A valine in a loop of the target, a Mop domain-containing protein from Zunongwangia, sat against several strands of an 89-residue minibinder at once.

Target sequence: MNNLSGKIKHIKNSEYLSEVSIELENNSIFSVFLVETPQSASYLAPDKKIKLLFKETEVIISKHLMPEISIRNQLKAEIIEIKPGKILSEIVLKSAVGEIKSLLSSALLQQMNFAESQEVLILVKANEIMLSE

Starting binder: VRVTSNLFFVVSDDDDDLLSAIAAVVSKRRDGYPVSPESLRPSRDDDDDDDDVDLDVSFVVEASPDDEDAAAAVATEVKAEVRDIVRNN

Here is the predicted structure of the unmutated complex.
Amino acid sequence: MNNLSGKIKHIKNSEYLSEVSIELENNSIFSVFLVETPQSASYLAPDKKIKLLFKETEVIISKHLMPEISIRNQLKAEIIEIKPGKILSEIVLKSAVGEIKSLLSSALLQQMNFAESQEVLILVKANEIMLSE
Amino acid sequence: VRVTSNLFFVVSDDDDDLLSAIAAVVSKRRDGYPVSPESLRPSRDDDDDDDDVDLDVSFVVEASPDDEDAAAAVATEVKAEVRDIVRNN
Repeated sequence: MNNLSGKIKHIKNSEYLSEVSIELENNSIFSVFLVETPQSASYLAPDKKIKLLFKETEVIISKHLMPEISIRNQLKAEIIEIKPGKILSEIVLKSAVGEIKSLLSSALLQQMNFAESQEVLILVKANEIMLSE
Repeated sequence: VRVTSNLFFVVSDDDDDLLSAIAAVVSKRRDGYPVSPESLRPSRDDDDDDDDVDLDVSFVVEASPDDEDAAAAVATEVKAEVRDIVRNN
């Protein structure tokens, strides 16, 4: 489980749905979609400290640092370890906001030719992030 | 800690059996951790003539601060069960 620390900066909501903008320690903004509003959930307020939790299987890695892709949550990171497995392989990354782990197909890992010390972009869909208060 | 999770579906029918099955899963204590629904909302786009229904689910897993990883693991399992219920409907 990946865990990033942040602070709520902005909440744009409809009657039942919120897009929550969270500032990470490096001032990057991650968006999270919630079926909650400031009226239904008191923790949804500006300046509240929050943790972002997301599975290693939901971390996408791009070799392109500025891809044209419909995923807003993007973070530069450096590959520090590659752990080959039989079906799934783990990549450990270092970012300005902490360590991130990604699980991807071992067959795909062999094809993509990732290397330690390589700078990459990690991506996470807004609907795959859980919040811990 | 309170771990909040969300799921977003489009379904062709939001009958009471589907909603009740989801409610049961998101209201069930799991591995000793309370799980409670925050929202279970069928809704229809006013501008859309299709029969499709948006089904949005939010639930919380509560745990002590020392158990955050376990609460997140429980939340992940509950998400998988809800997805299975919707897929098998």

That valine was Val35. Elsewhere, the binder's first strand formed backbone hydrogen bonds with the target's Leu131 and Glu133, and its second helix lay along the target's Lys51, Lys55 and Glu128. All structures and effects on binding here were computed, not measured, with each verdict resting on how a modelled interface was rated. Every mutant was made from the template, meaning the best binder up to that point.

V3F+E38Q changed Val3, which rested against the target's Leu53 and Met130, and Glu38, which lay near the like charge of the target's Glu36. The result was a large predicted loss. No reliable bound arrangement emerged. Phenylalanine may have been too bulky beside the paired strands, though its effect was not tested alone.

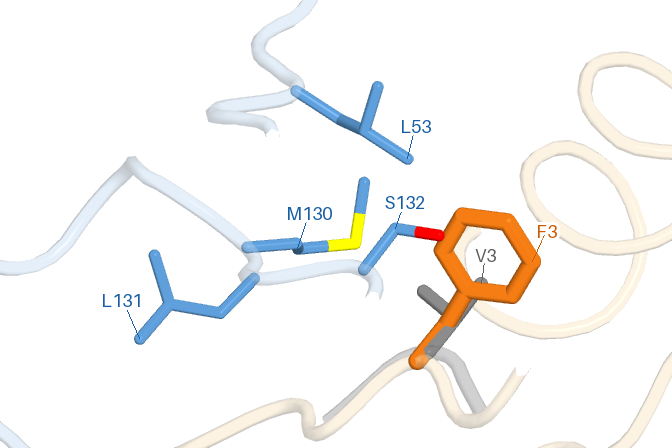
V3F laid onto the template's pose, with the old side chain gray, the new one orange, and the target's Leu53, Met130, Leu131 and Ser132 blue. In every panel, a dashed line is a polar contact in that particular model; the description keeps to bonds found in a majority of the models.

E68V+T76A altered the second helix. Glu68 had a salt bridge to the target's Lys51 and hydrogen bonds to its Asn3 and Ser132, while Thr76 touched its Lys55. Predicted binding fell steeply, and the binder could not be placed with confidence. Valine cannot make those polar bonds, which probably contributed.

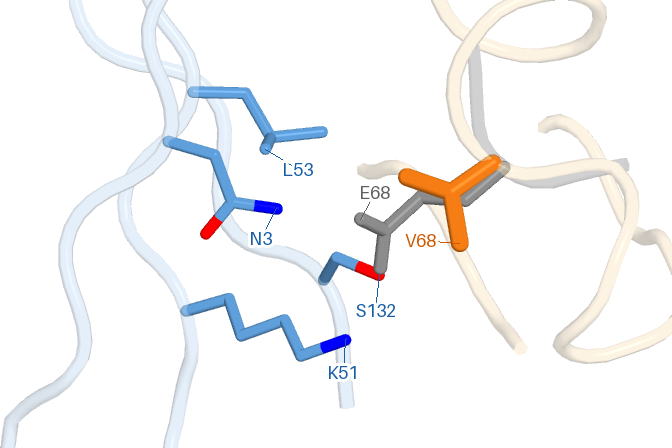
E68V laid onto the template's pose, beside the target's Asn3, Lys51, Leu53 and Ser132.

S58D+K79L replaced Ser58, in contact with the target's Val35, and Lys79, salt-bridged to its Glu128. A large predicted loss followed, with no dependable model of the complex. Putting a charge against valine and removing a charge pair were both plausible costs.

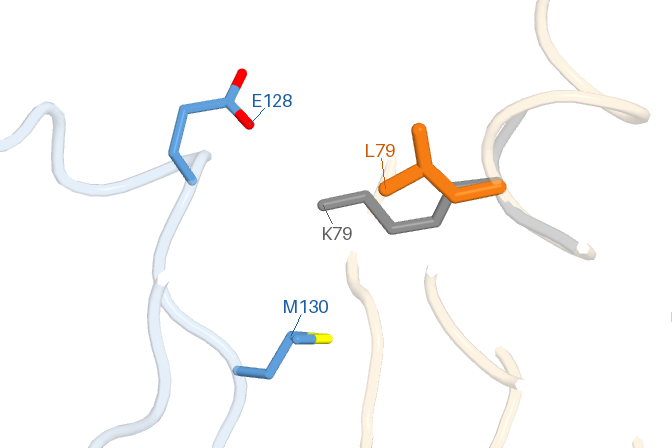
K79L overlaid on the template, near the target's Glu128 and Met130.

In V1E+F8V, Val1 had only grazed the end of the target chain, whereas Phe8 had nestled among the target's Leu17, Phe33, Val35 and Asn127. The predicted loss was severe and the binding mode uncertain. Valine was perhaps too small to cover the ring's largely hydrophobic patch.

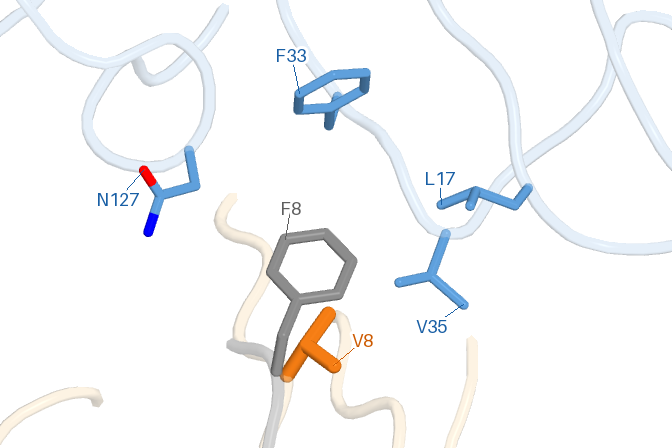
F8V overlaid on the template, among the target's Leu17, Phe33, Val35 and Asn127.

R41I+K79P exchanged Arg41, which leaned on the target's Tyr16, and Lys79, the partner of its Glu128. This mutant suffered a large predicted loss and had no trustworthy placement. Proline removes the charge and tends to break helices, making it the likelier cause.

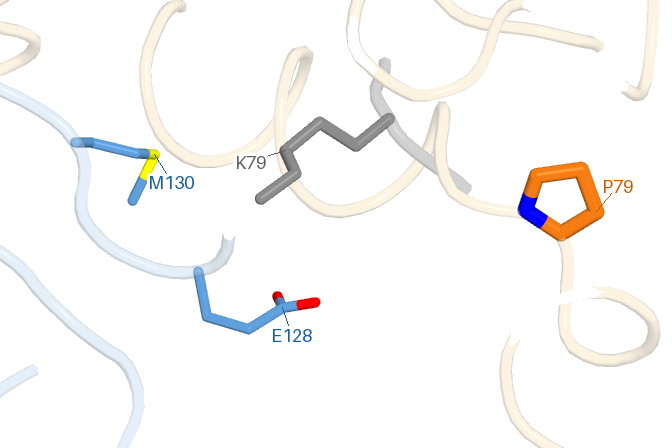
K79P laid onto the template's pose, by the target's Glu128 and Met130.

E38R+D56I reversed the charge facing the target's Glu36 and made Asp56, which touched its Val35, hydrophobic. Predicted binding was about unchanged, so the template stayed. Arg38 formed a salt bridge with Glu36, and Ile56 touched both Val35 and the target's Tyr16. However, the binder's Phe8 traded the target's Leu17, Phe33 and Asn127 for Tyr16, possibly cancelling any benefit.

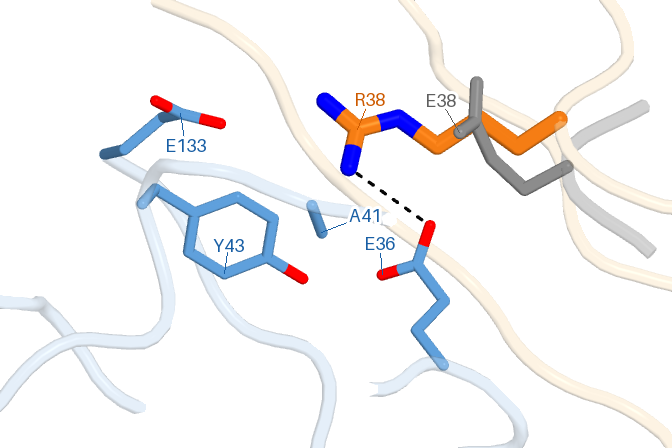
E38R with the target's Glu36, Ala41, Tyr43 and Glu133.

R41L+V57I changed Arg41, against the target's Tyr16, and Val57, which just brushed its Val35. The prediction showed neither gain nor loss, and the mutant was set aside. Both contacts persisted, suggesting that Tyr16 did not need a charged partner.

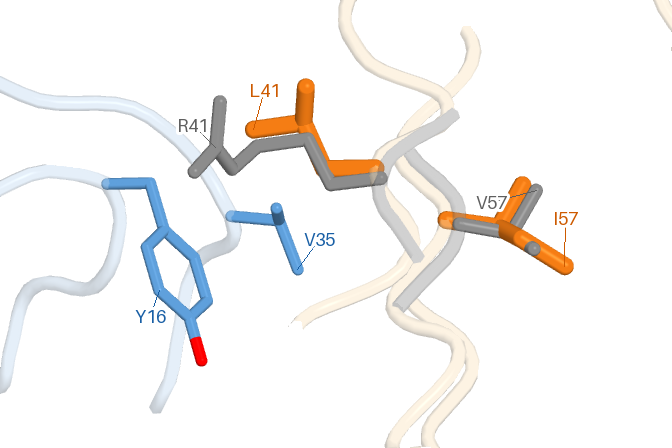
R41L+V57I beside the target's Tyr16 and Val35.

R2A+K79E replaced two basic residues, Arg2 and Lys79, salt-bridged respectively to the target's Glu133 and Glu128. It brought a heavy predicted loss and no convincing complex. Neither bridge could survive, and Glu79 might also have repelled its acidic neighbour on the target.

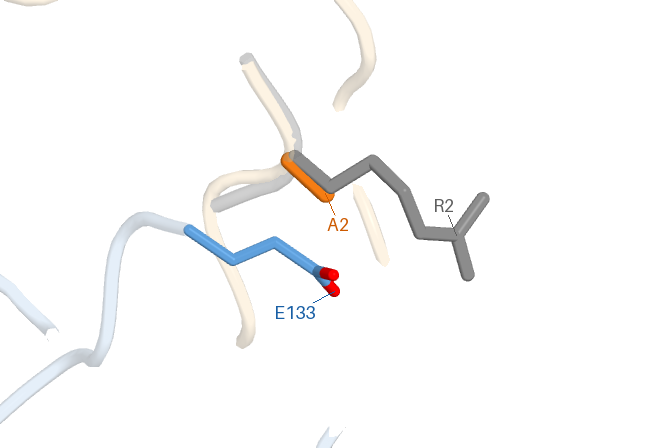
R2A overlaid on the template, next to the target's Glu133.

V57I+T76S revisited Val57, at the fringe of the target's Val35, and trimmed a methyl group from Thr76, which touched its Lys55. This was a predicted gain, and the mutant became the template. Ile57 and Ser76 kept essentially the old contacts, leaving the improvement unexplained.

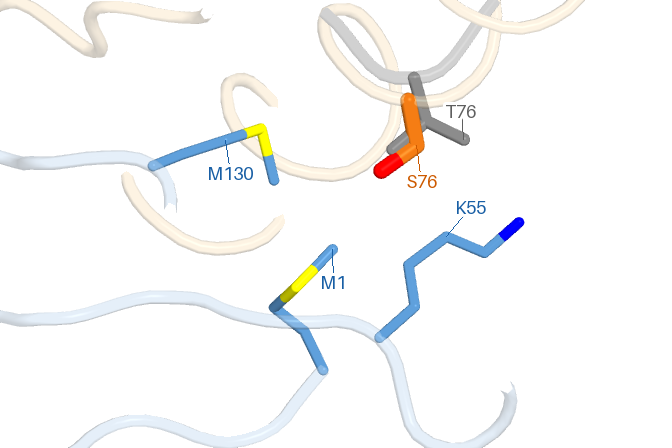
T76S with the target's Met1, Lys55 and Met130.

R2K+E68V kept a positive charge where Arg2 met the target's Glu133, but removed the carboxylate with which Glu68 engaged its Asn3, Lys51 and Ser132. A large predicted loss resulted, and the binder's position became uncertain. This second setback involving E68V pointed toward that polar network, although lysine's shorter reach could also have mattered.

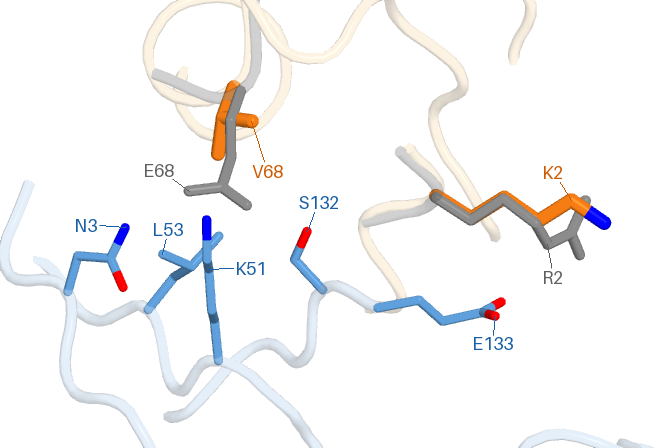
R2K+E68V with the target's Asn3, Lys51, Leu53, Ser132 and Glu133.

D56N neutralized Asp56, which lay against the target's Val35, with little change in shape. The mutation gave a predicted gain and was carried forward. Asn56 still touched Val35, and the binder's Phe8 now also reached the target's Leu34. An amide probably costs less than a carboxylate to shield from water beside valine. Isoleucine had also removed this charge, without a gain, but it differs in shape and came with E38R.

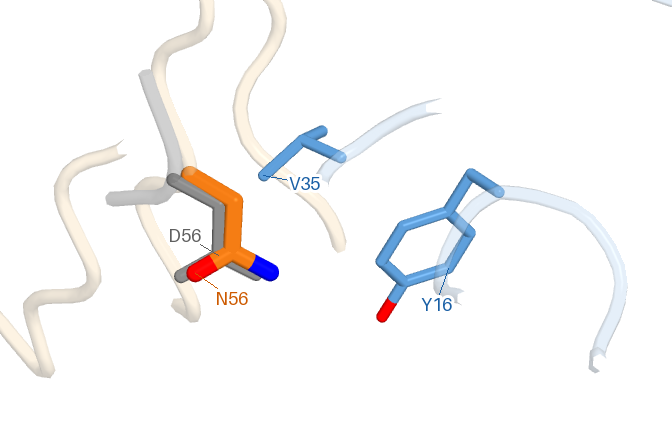
D56N beside the target's Tyr16 and Val35.

V1A+A72S shortened Val1, loosely associated with the target's Ser132 and Glu133, and added a hydroxyl to Ala72, which touched its Met1. The outcome was a predicted loss. Both positions kept their contacts, but the binder's Phe8 lost the target's Leu34. Serine may have suited the helix and its nonpolar neighbour less well.

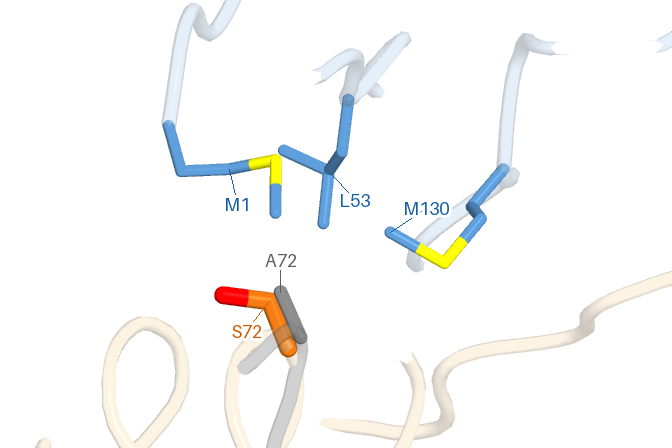
A72S with the target's Met1, Leu53 and Met130.

V3L+S39N enlarged Val3, seated on the target's Leu53 and Met130, and Ser39, by then only skimming its Val35. Predicted binding dropped sharply, leaving no reliable bound structure. Both larger residues tried at position 3 had now accompanied large losses, hinting at limited room.

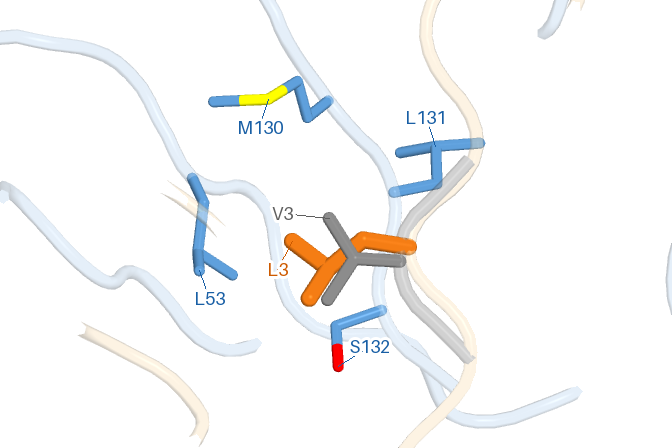
V3L near the target's Leu53, Met130, Leu131 and Ser132.

R2L+A72P changed Arg2, paired with the target's Glu133, and Ala72, against its Met1. The predicted loss was large, and the complex could not be modelled confidently. Proline likely distorted the second helix, while leucine could not supply a salt bridge.

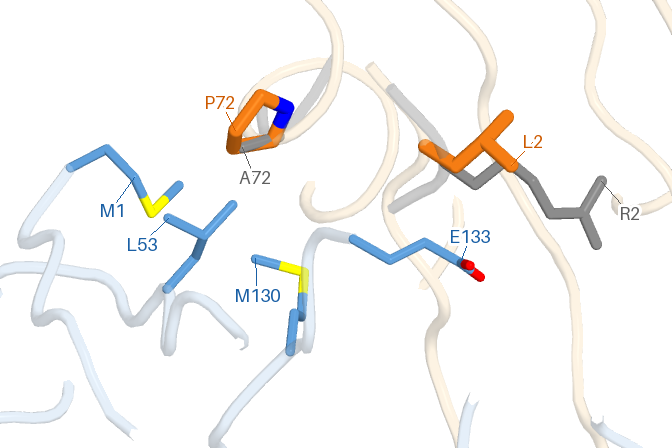
R2L+A72P laid onto the template's pose, with the target's Met1, Leu53, Met130 and Glu133.

A73E+A75G replaced two helical alanines that made only glancing contact, Ala73 with the target's Met1 and Ala75 with its Met130. A large predicted gain made this the new template. Glu73 lay against Met1 and formed a salt bridge with the target's Lys55, despite the target's Glu56 nearby, while Gly75 stayed peripheral. The binder's Asp69 also gained contact with Met1 and a hydrogen bond to the target's Asn3, and the binder's Ala72 reached the target's Leu53. The bridge may have anchored the helix, or glycine may have let it settle closer; the two were not separated.

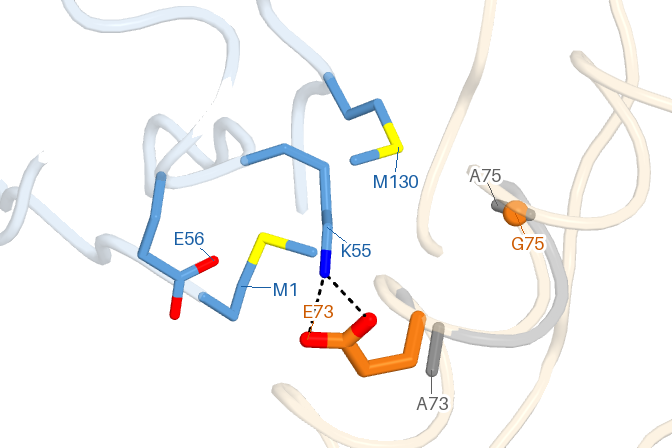
A73E+A75G with the target's Met1, Lys55, Glu56 and Met130.

S58G+E68V removed the Ser58 side chain from the target's Val35 and again replaced Glu68, the partner of its Asn3, Lys51 and Ser132. It registered a predicted loss. Val68 touched the target's Leu53 instead, Gly58 scarcely reached Val35, and the backbone hydrogen bond of the binder's Arg2 moved from the target's Glu133 to Ser132. The hydrophobic contact apparently did not make up for what was lost.

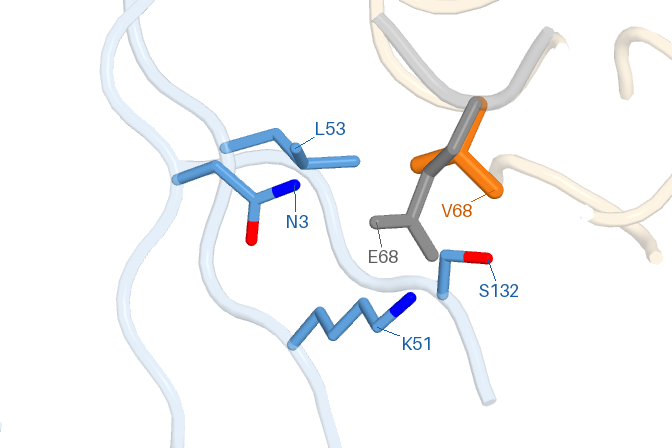
E68V among the target's Asn3, Lys51, Leu53 and Ser132.

S5A+S43I changed Ser5, which touched the target's Met130, and Ser43, which had no consistent partner. Predicted binding held about level, and the template was retained. Ala5 kept its contact and Ile43 reached the target's Tyr16, but the binder's Arg2 lost its salt bridge to the target's Glu133, perhaps an even exchange.

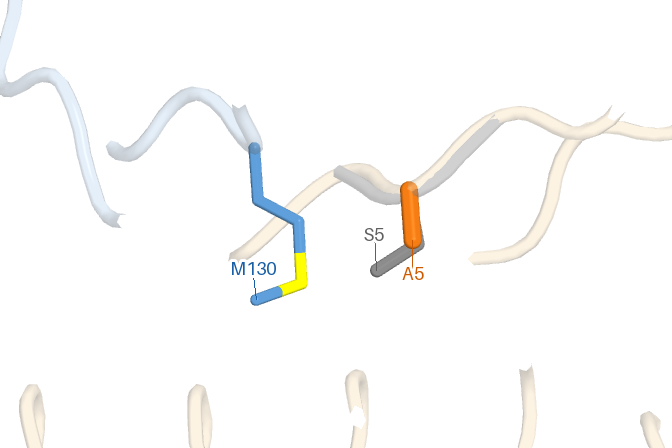
S5A beside the target's Met130.

The best design overall carried D56N+V57I+A73E+A75G+T76S, with a confidently modelled interface and a large predicted gain over the start.

Final binder: VRVTSNLFFVVSDDDDDLLSAIAAVVSKRRDGYPVSPESLRPSRDDDDDDDDVDLNISFVVEASPDDEDAAAEVGSEVKAEVRDIVRNN

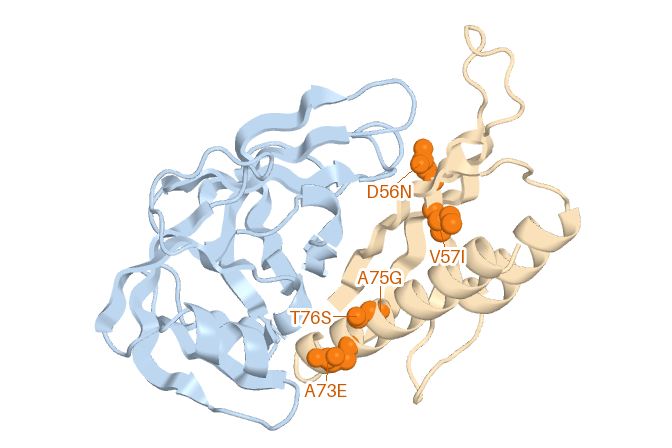
The final complex, with the target pale blue, the binder pale orange, and side chains that differ from the start as orange spheres.

Taken together, the predictions favored a binder helix that complemented the target's charges: Glu68 for the target's Lys51, Glu73 for its Lys55, and Lys79 and Arg83 for its Glu128. Between these, the best design had small side chains, namely Ala72, Gly75 and Ser76. On the binder's first strand, the predictions favored backbone pairing with the target's last strand, Arg2 opposite its Glu133, a compact Val3 against its Leu53 and Met130, and an aromatic Phe8 in the patch around its Val35. Beside that valine, the binder's neutral Asn56 was preferred to aspartate, the only preference isolated by a single mutation.

The changes to avoid, all inferred from paired mutations, were proline in the binder's second helix, extra bulk at position 3, a small residue at position 8, and removal of the charges at positions 68 and 79. Extra contacts with the target's Tyr16 or Glu36 brought no predicted gain when others were lost elsewhere.